Biochemist: The target is FlgB, a rod protein of the bacterial flagellar basal body: MDLLSSMRISATGLSAQSTRMNTISSNIANAETAGYKRKDPVMEANTDRQSFGEILKDSMDEHAQGVLVTDIAEDNRPPRLEYNPKHPKARADGYVEMPNVSVVEETANMVAASRAYEANLTAINAAKAMALKALDIGR

The starting design is a 67-residue minibinder: MTTAQAVRRLFVDLYRRTIRLAREIRRDHIEAGMSPDDPELVGLVETIEEFARKLAEAIADLDAADQ

Backbone model:
């Protein structure tokens, strides 16, 4: 497998982290949106052999390059109830169902996702530097 | 700057860096003599286009948040 195939496989990992980041961003943006349900990206270890991503996984504690987003699920935890009878979405008892989103936790998750994305970019840059040296592109 | 705006600026930065890197890899291989029609380079163009769409969405979301 050459650098170009490795870049294409690493792009799959970048796309997965992008989906994860977008899901977290939606949770943060809707943390105070009545009726919104938190979204949870379902992540799986990539069990198909990927030469570039698998090599990086062996040399790191992180699983970022070997992870796929397989689904976006709603978080089933109960909503927070806030008493606000004047709210347009208030129930008959005066309570509003607010999302089960912690901005602190979502922000920590965003930091982790962005670091996984950057690790993928760093790995691709390193592979590019090695491939250019091996090709002896003297042009 | 809000948390939402900071997140969208991060996406813009990451996507721009991804596109730039992919274009540099493609350019270097063509200059080394690889055909632009090679399936591997065509696949790289598809990656560039995917992330260009993500970048456009991130920029649009950032502009909307400023209103």
């Amino acid at each position: 497998m050459d650098l170009l195939s490795s870049m294409r496989i690493s792009a799959t990992g970048l796309s997965a982290q992008s989906t994860r980041m977008n899901t977290i961003s939606s949770n943060i943006a809707n943390a105070e949106t009545a009726g919104y349900k938190r979204k949870d990206p379902v992540m799986e270890a990539n069990t198909d052999r990927q030469s570039f991503g698998e090599i990086l996984k062996d040399s790191m504690d992180e699983h970022a390059q070997g992870v796929l987003v397989t689904d976006i699920a709603e978080d089933n935890r109960p909503p927070r109830l806030e008493y606000n009878p004047k709210h347009p979405k208030a129930r008959a008892d005066g309570y509003v169902e607010m999302p089960n989103v912690s901005v602190v936790e979502e922000t920590a998750n965003m930091v982790a996702a962005s670091r996984a994305y950057e690790a993928n970019l760093t790995a691709i840059n390193a592979a590019k530097a090695m491939a250019l040296k091996a090709l002896d592109i003297g042009r | 700057m809000t948390t939402a705006q900071a997140v969208r600026r991060l996406f813009v930065d990451l996507y721009r860096r991804t596109i730039r890197l992919a274009r540099e890899i493609r350019r270097d291989h063509i200059e080394a003599g690889m055909s632009p029609d090679d399936p591997e380079l065509v696949g790289l163009v598809e990656t560039i286009e995917e992330f260009a769409r993500k970048l456009a969405e991130a920029i649009a979301d950032l502009d909307a948040a400023d209103q």

How does it sit?

Structural biologist: Two binder helices lie against a helical face of the target. The first runs from target I28 and M110 past Y117 to K128 and L132. The connecting loop covers target L4, and the second helix returns along target M7, A11 and S18. However plausible, all structures and outcomes here are computed, not measured.

Biochemist: In the first helix, binder L14 touches target M21, Y117 and E118, while binder L21 touches target I124 and N125. What is your verdict on L14G with L21F?

Structural biologist: Very unfavourable; predicted binding falls sharply, and no reliable pose emerges. Glycine may loosen the helix, or phenylalanine may crowd its neighbours, but the pair cannot separate these explanations.

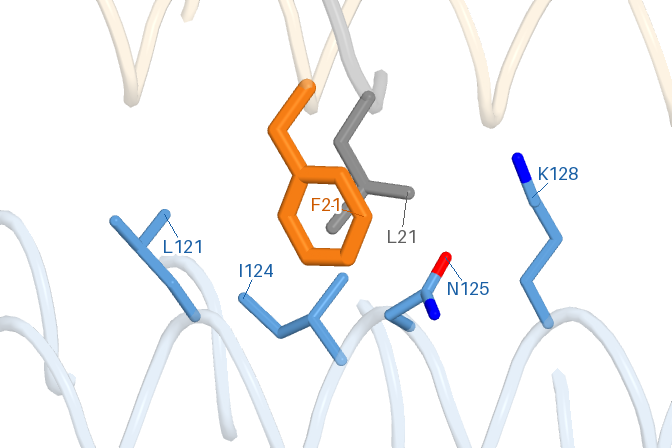
Binder L21F near target L121, I124, N125 and K128, with the old side chain gray, the new one orange and target residues blue. Dashes in these pictures mark polar contacts in a single prediction; the text follows the consensus of the predictions, so the two can differ.

Biochemist: Binder I25 rests against target M7 and K128. Is the I25F variant a poorer binder than the baseline, our best design so far?

Structural biologist: Yes, much poorer in the prediction. Its placement is uncertain, but the ring may be too bulky for this spot between target helices.

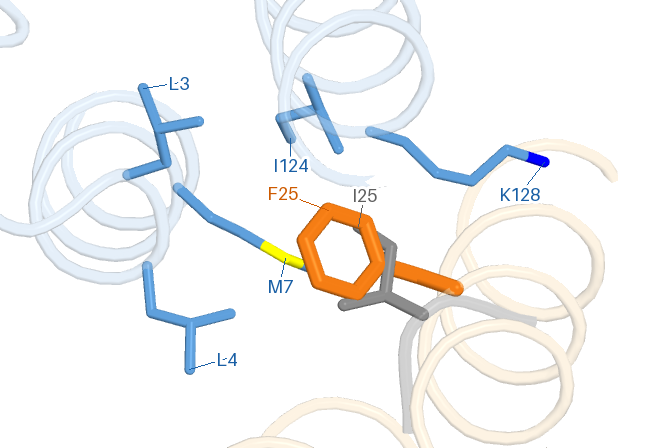
Binder I25F with target M7, I124 and K128.

Biochemist: Binder M34, in the loop, covers target L4. Is M34G an upgrade?

Structural biologist: No, a predicted downgrade, without a dependable pose. Removing the side chain probably uncovers that leucine and makes the loop floppier.

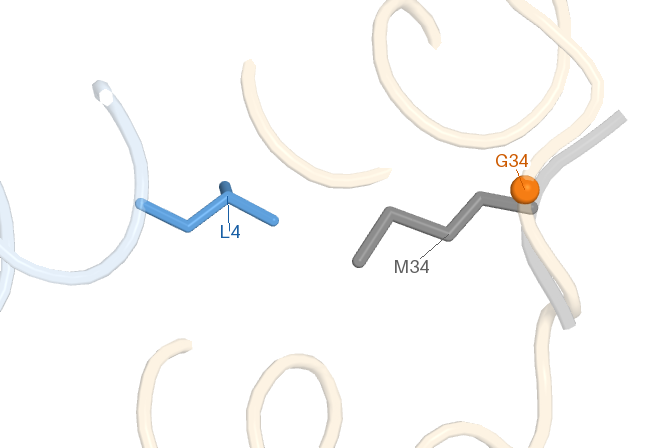
Binder M34G by target L4, with the variant laid onto the earlier pose.

Biochemist: Binder T47, in the second helix, touches target A11. Suppose someone swapped in T47S. Would that be an upgrade?

Structural biologist: No, a large computed downgrade. Serine lacks a methyl group that may fit against the alanine, though without a trustworthy pose that remains a guess.

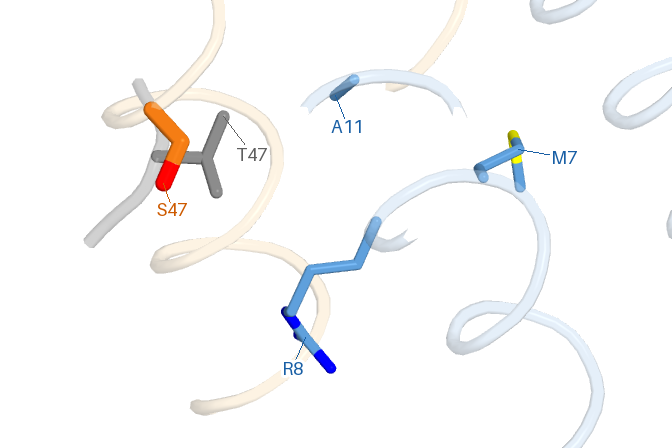
Binder T47S with target M7, R8 and A11.

Biochemist: Binder I25 meets target M7 and K128, and binder L44 also meets that methionine. Does I25V with L44Y help or hurt?

Structural biologist: It hurts predicted binding. Valine keeps both partners, while tyrosine lies against target L4, M7 and R8, hydrogen bonding to the backbone of the latter two. Valine may underfill its space, or tyrosine may fit awkwardly despite its added contacts.

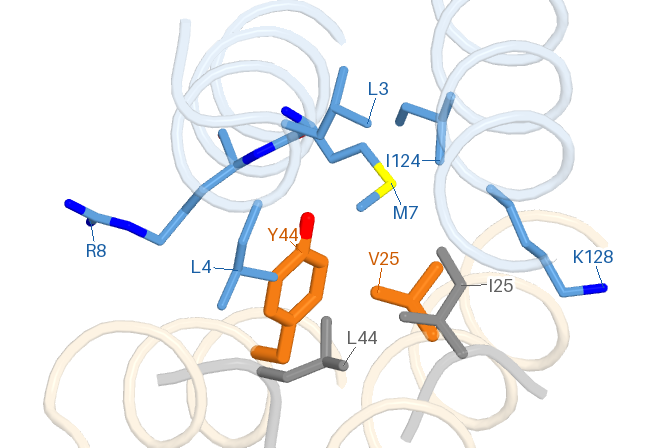
Binder I25V and L44Y with target L4, M7, R8 and K128.

Biochemist: Binder D61, late in the second helix, has no steady target partner. Your verdict on D61T?

Structural biologist: Favourable; predicted binding rises, and this becomes the baseline. Threonine settles against target S25 and the pose shifts. Binder T3, V7 and L14 gain target V103, I28 and S114 respectively, while binder F11 leaves target N22 and S25, and binder Y15 loses its hydrogen bond to target S18. A neutral side chain is probably easier to bury here than a carboxylate.

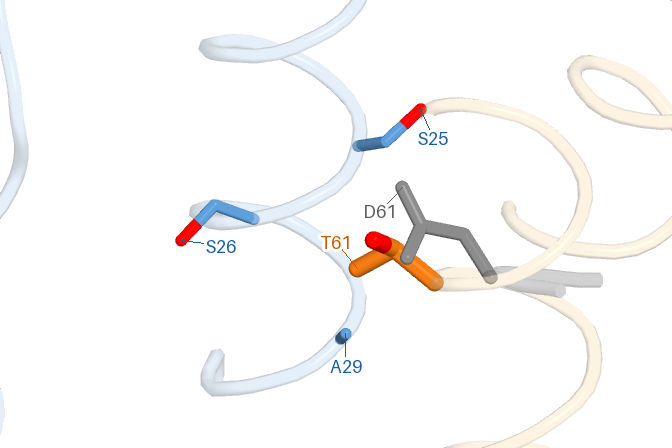
Binder D61T with target S25, S26 and A29, the old binder laid onto the new pose.

Biochemist: Binder L41, early in that helix, touches target L4. Is the L41I variant a poorer binder than the new baseline?

Structural biologist: Yes, far poorer as modelled. Isoleucine still reaches target L4, but binder H29 and M34 lose target L135, and binder D13 approaches the like-charged target E118. Branching nearer the backbone may disturb the packing around the loop.

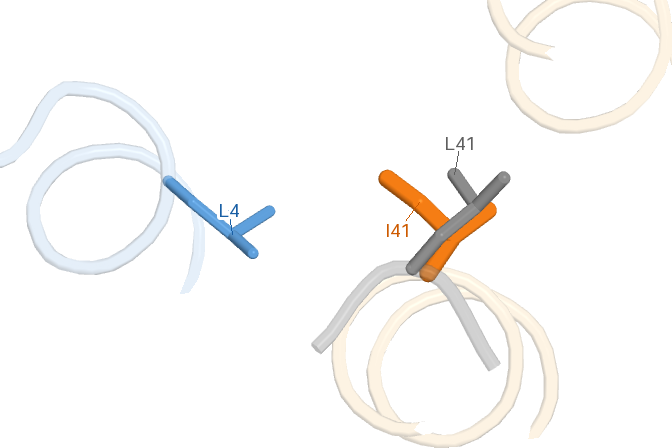
Binder L41I beside target L4.

Biochemist: Binder L44 now lies against target L4, M7 and R8, while binder E57 grazes target N22. Is L44D with E57T an upgrade?

Structural biologist: No, a steep predicted downgrade. Aspartate forms a salt bridge with target R8 but gives up the leucine's packing, while threonine still just brushes target N22. I suspect the lost hydrophobic cover, although the edits are not separated.

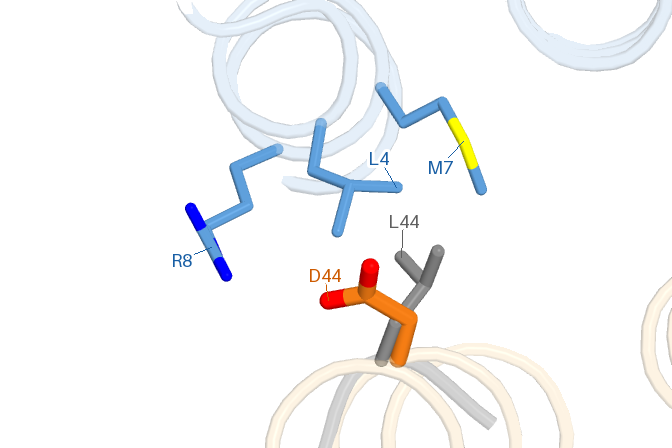
Binder L44D with target L4, M7 and R8.

Biochemist: Suppose someone put I25K into the binder, at that contact with target M7 and K128. Would it be an upgrade?

Structural biologist: No, binding is expected to drop heavily, and the pose is unresolved. Lysine would probably bring charge into a greasy spot, next to another lysine.

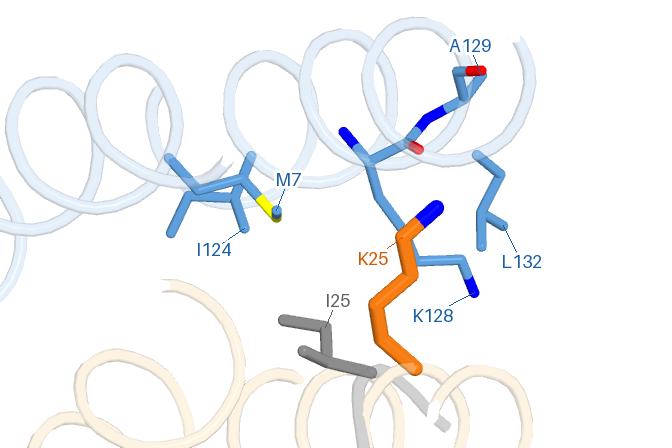
Binder I25K with target M7, I124 and K128, the variant laid onto the earlier pose.

Biochemist: Binder K54 touches target S18 and hydrogen bonds to target S15 and, through a backbone contact, N22. Does K54R help or hurt?

Structural biologist: Neither, by prediction, so lysine stays. Arginine keeps those interactions, though binder F51 loses a backbone hydrogen bond with target S18. Either long, positive side chain seems adequate.

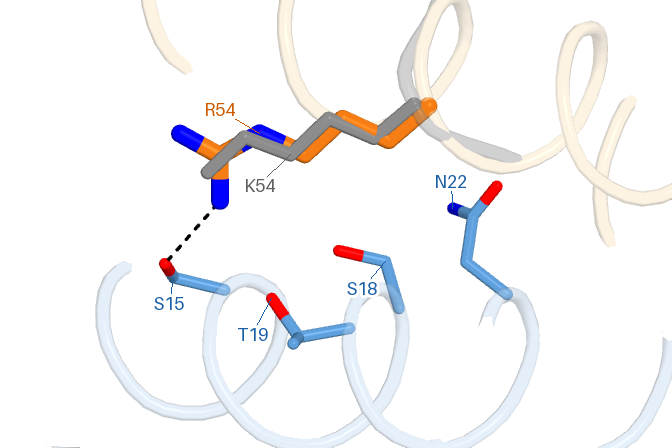
Binder K54R with target S15, S18, T19 and N22.

Biochemist: Binder T18, midway along the first helix, hydrogen bonds to target Y117. What verdict would you give T18V?

Structural biologist: Strongly unfavourable; computed binding plunges, leaving no convincing pose. Valine has nearly the same shape but no hydroxyl, which suggests that the hydrogen bond matters.

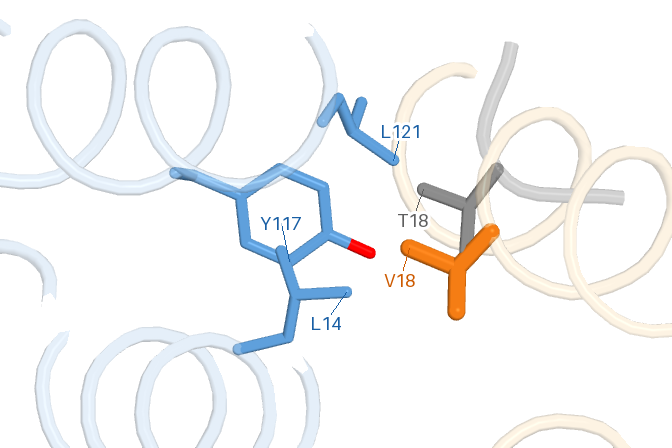
Binder T18V with target L14, Y117 and L121.

Biochemist: Binder E40 sits near target D2, another negative charge. Is the E40F variant a poorer binder?

Structural biologist: Yes, it is predicted to be far poorer. The ring meets target L4 and M7, but the pose shifts, undoing the first-helix contacts gained with D61T. That rearrangement may outweigh any relief from repulsion.

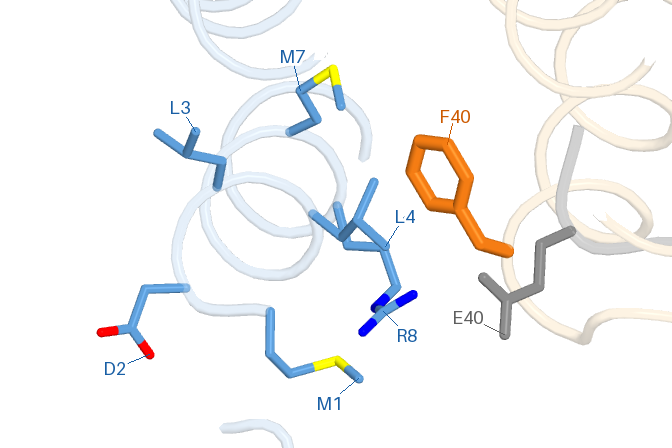
Binder E40F with target D2, L4, M7 and R8.

Biochemist: Binder H29 touches target L132 and L135, and binder F51 covers target A11, L14 and S15. Is H29F with F51A an upgrade?

Structural biologist: Yes, a predicted upgrade, and both edits join the baseline. Binder F29 nestles among target L4, M7, K128, A131, L132 and L135. Binder A51 retains target L14 and S15, while binder T47 gains target A11 and T12. The new ring plausibly fills a hydrophobic pocket and alanine may let the second helix settle, but neither earns the credit alone.

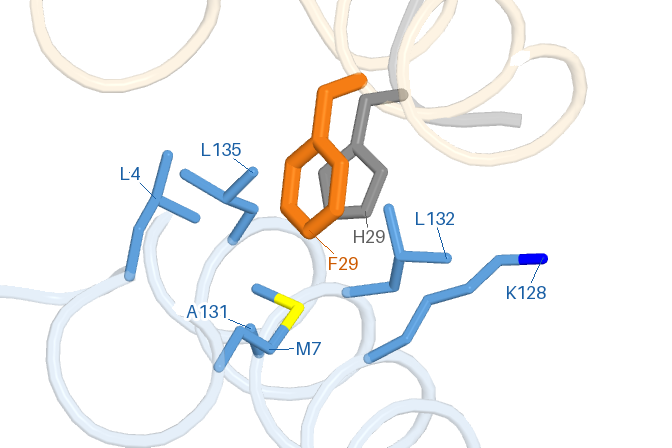
Binder H29F with target L4, M7, K128, A131, L132 and L135.

Biochemist: Binder L14 now contacts target S114, Y117 and E118. Would swapping in L14N be an upgrade?

Structural biologist: More of a wash in the prediction, so leucine stays. Asparagine keeps only target Y117, suggesting that the other contacts contribute little in this baseline.

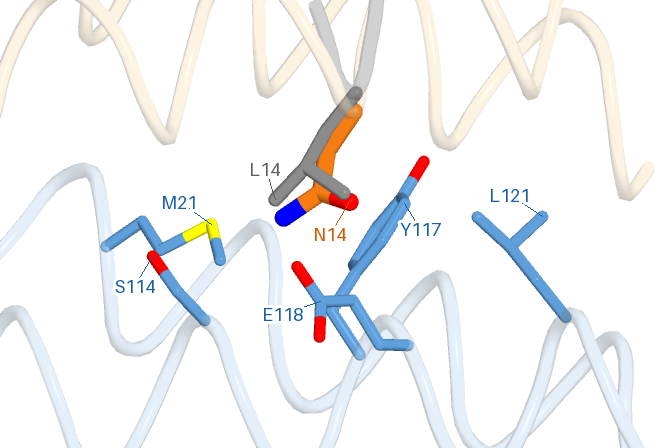
Binder L14N with target S114, Y117 and E118.

Biochemist: Binder T18 bonds to target Y117, while binder D28 touches target L132 and forms a salt bridge with target K128. Does T18W with D28Q help or hurt?

Structural biologist: It hurts modelled binding. Tryptophan spreads over target L14, Y117, N120, L121 and I124 but lacks threonine's hydrogen bond. Glutamine trades the salt bridge for a hydrogen bond, and binder R17 loses target L121. The added surface apparently fails to repay these losses.

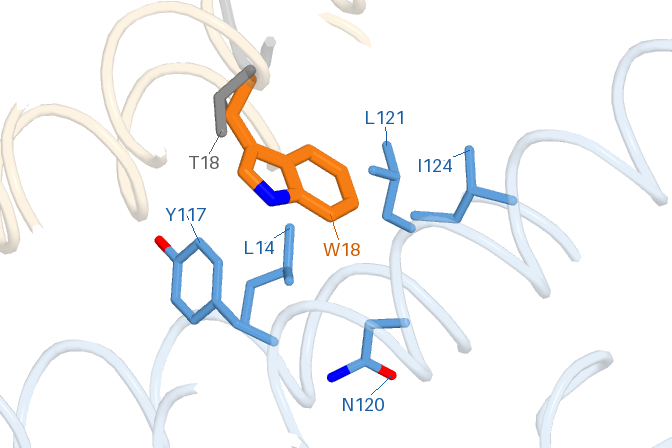
Binder T18W with target L14, Y117, N120, L121 and I124.

Biochemist: Binder A32, near the first helix's end, only skims target L132 and L135. Your verdict on A32E?

Structural biologist: Neutral; predicted binding is flat, and alanine stays. Glutamate forms a salt bridge with target R139 but also approaches target D136, so attraction and repulsion may cancel.

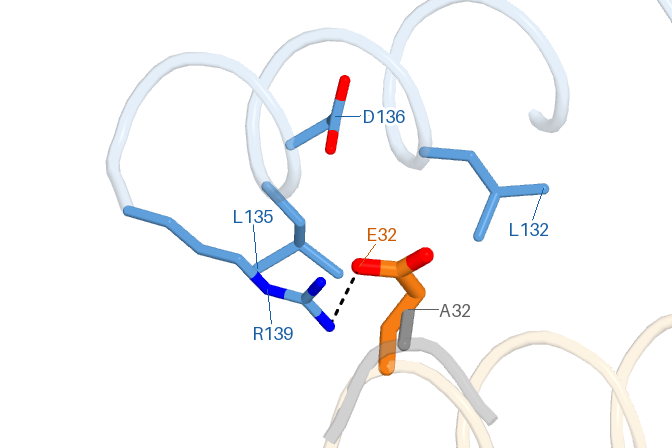
Binder A32E with target L132, L135, D136 and R139.

Biochemist: Binder E57 hardly reaches target N22. Is the E57N variant a poorer binder?

Structural biologist: No, an equivalent one as computed, and it is not kept. Asparagine makes the same marginal contact. That apparent tolerance points toward L44D as the trouble in the earlier pair.

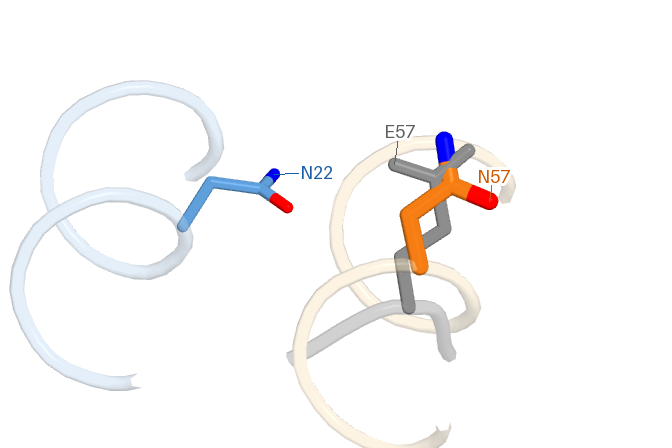
Binder E57N beside target N22.

Biochemist: Binder L55, in the second helix, leans on target Y117. Is L55S an upgrade?

Structural biologist: More of a predicted sidegrade, so the baseline stands. Serine hydrogen bonds to target S18 instead, and the binder's first helix regains some contacts near its start, perhaps offsetting the lost packing.

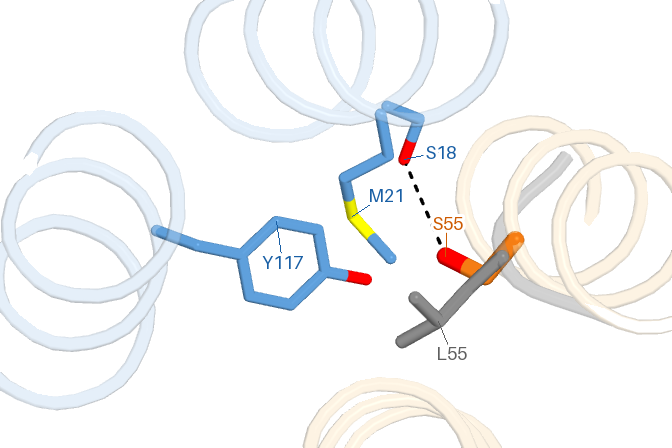
Binder L55S with target S18, M21 and Y117.

Biochemist: Binder F11, in the first helix, rests on target M21 and M110. Suppose someone swapped in F11N. Would that be an upgrade?

Structural biologist: Yes, a predicted upgrade, and it is kept. Asparagine hydrogen bonds to target S114, and binder L62 gains target I28, although binder T47 and A51 lose target T12 and S15 respectively. A smaller polar residue probably suits the serine and may let this end sit closer.

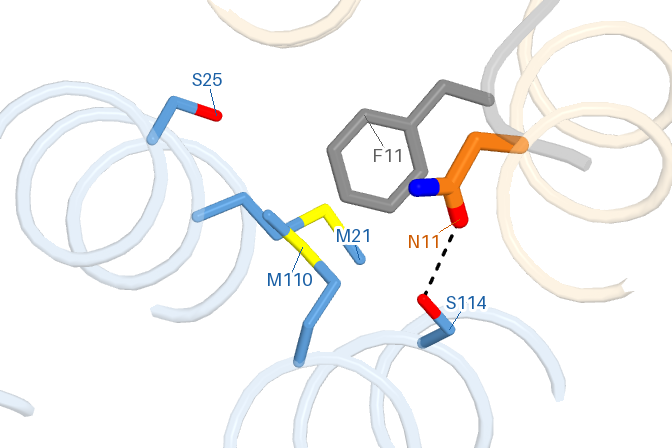
Binder F11N with target M21, S25, M110 and S114.

Biochemist: Which design comes out best overall?

Structural biologist: The one carrying F11N, H29F, F51A and D61T, predicted to bind far better than the start: MTTAQAVRRLNVDLYRRTIRLAREIRRDFIEAGMSPDDPELVGLVETIEEAARKLAEAIATLDAADQ

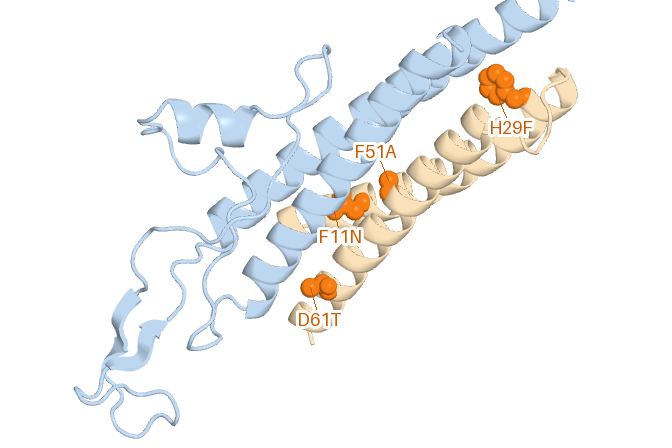
The whole final complex, target pale blue and binder pale orange, with side chains that differ from the start as orange spheres.

Biochemist: So what does this target want from a binder?

Structural biologist: The predictions favor closely fitted hydrophobic side chains around target L4, M7 and L132: binder I25, M34, L41 and L44, plus F29, introduced together with a small alanine at binder position 51. Further along, they favor compact polar residues, with binder T18 bonding to target Y117, binder N11 to target S114, and binder T47 and T61 resting on target A11 and S25. In the final model, binder E24 and D28 pair with target K128, and binder E40 with target R8.

Binder positions 14, 32, 54, 55 and 57 each tolerate a substitution without predicted gain. The predictions disfavor a ring or positive charge at binder position 25, phenylalanine at 40, glycine at 34 and probably aspartate at 44. Even the conservative T18V, L41I and T47S carry large computed costs, so exact shape and well-placed hydrogen bonds appear to matter more than simply touching more of the target.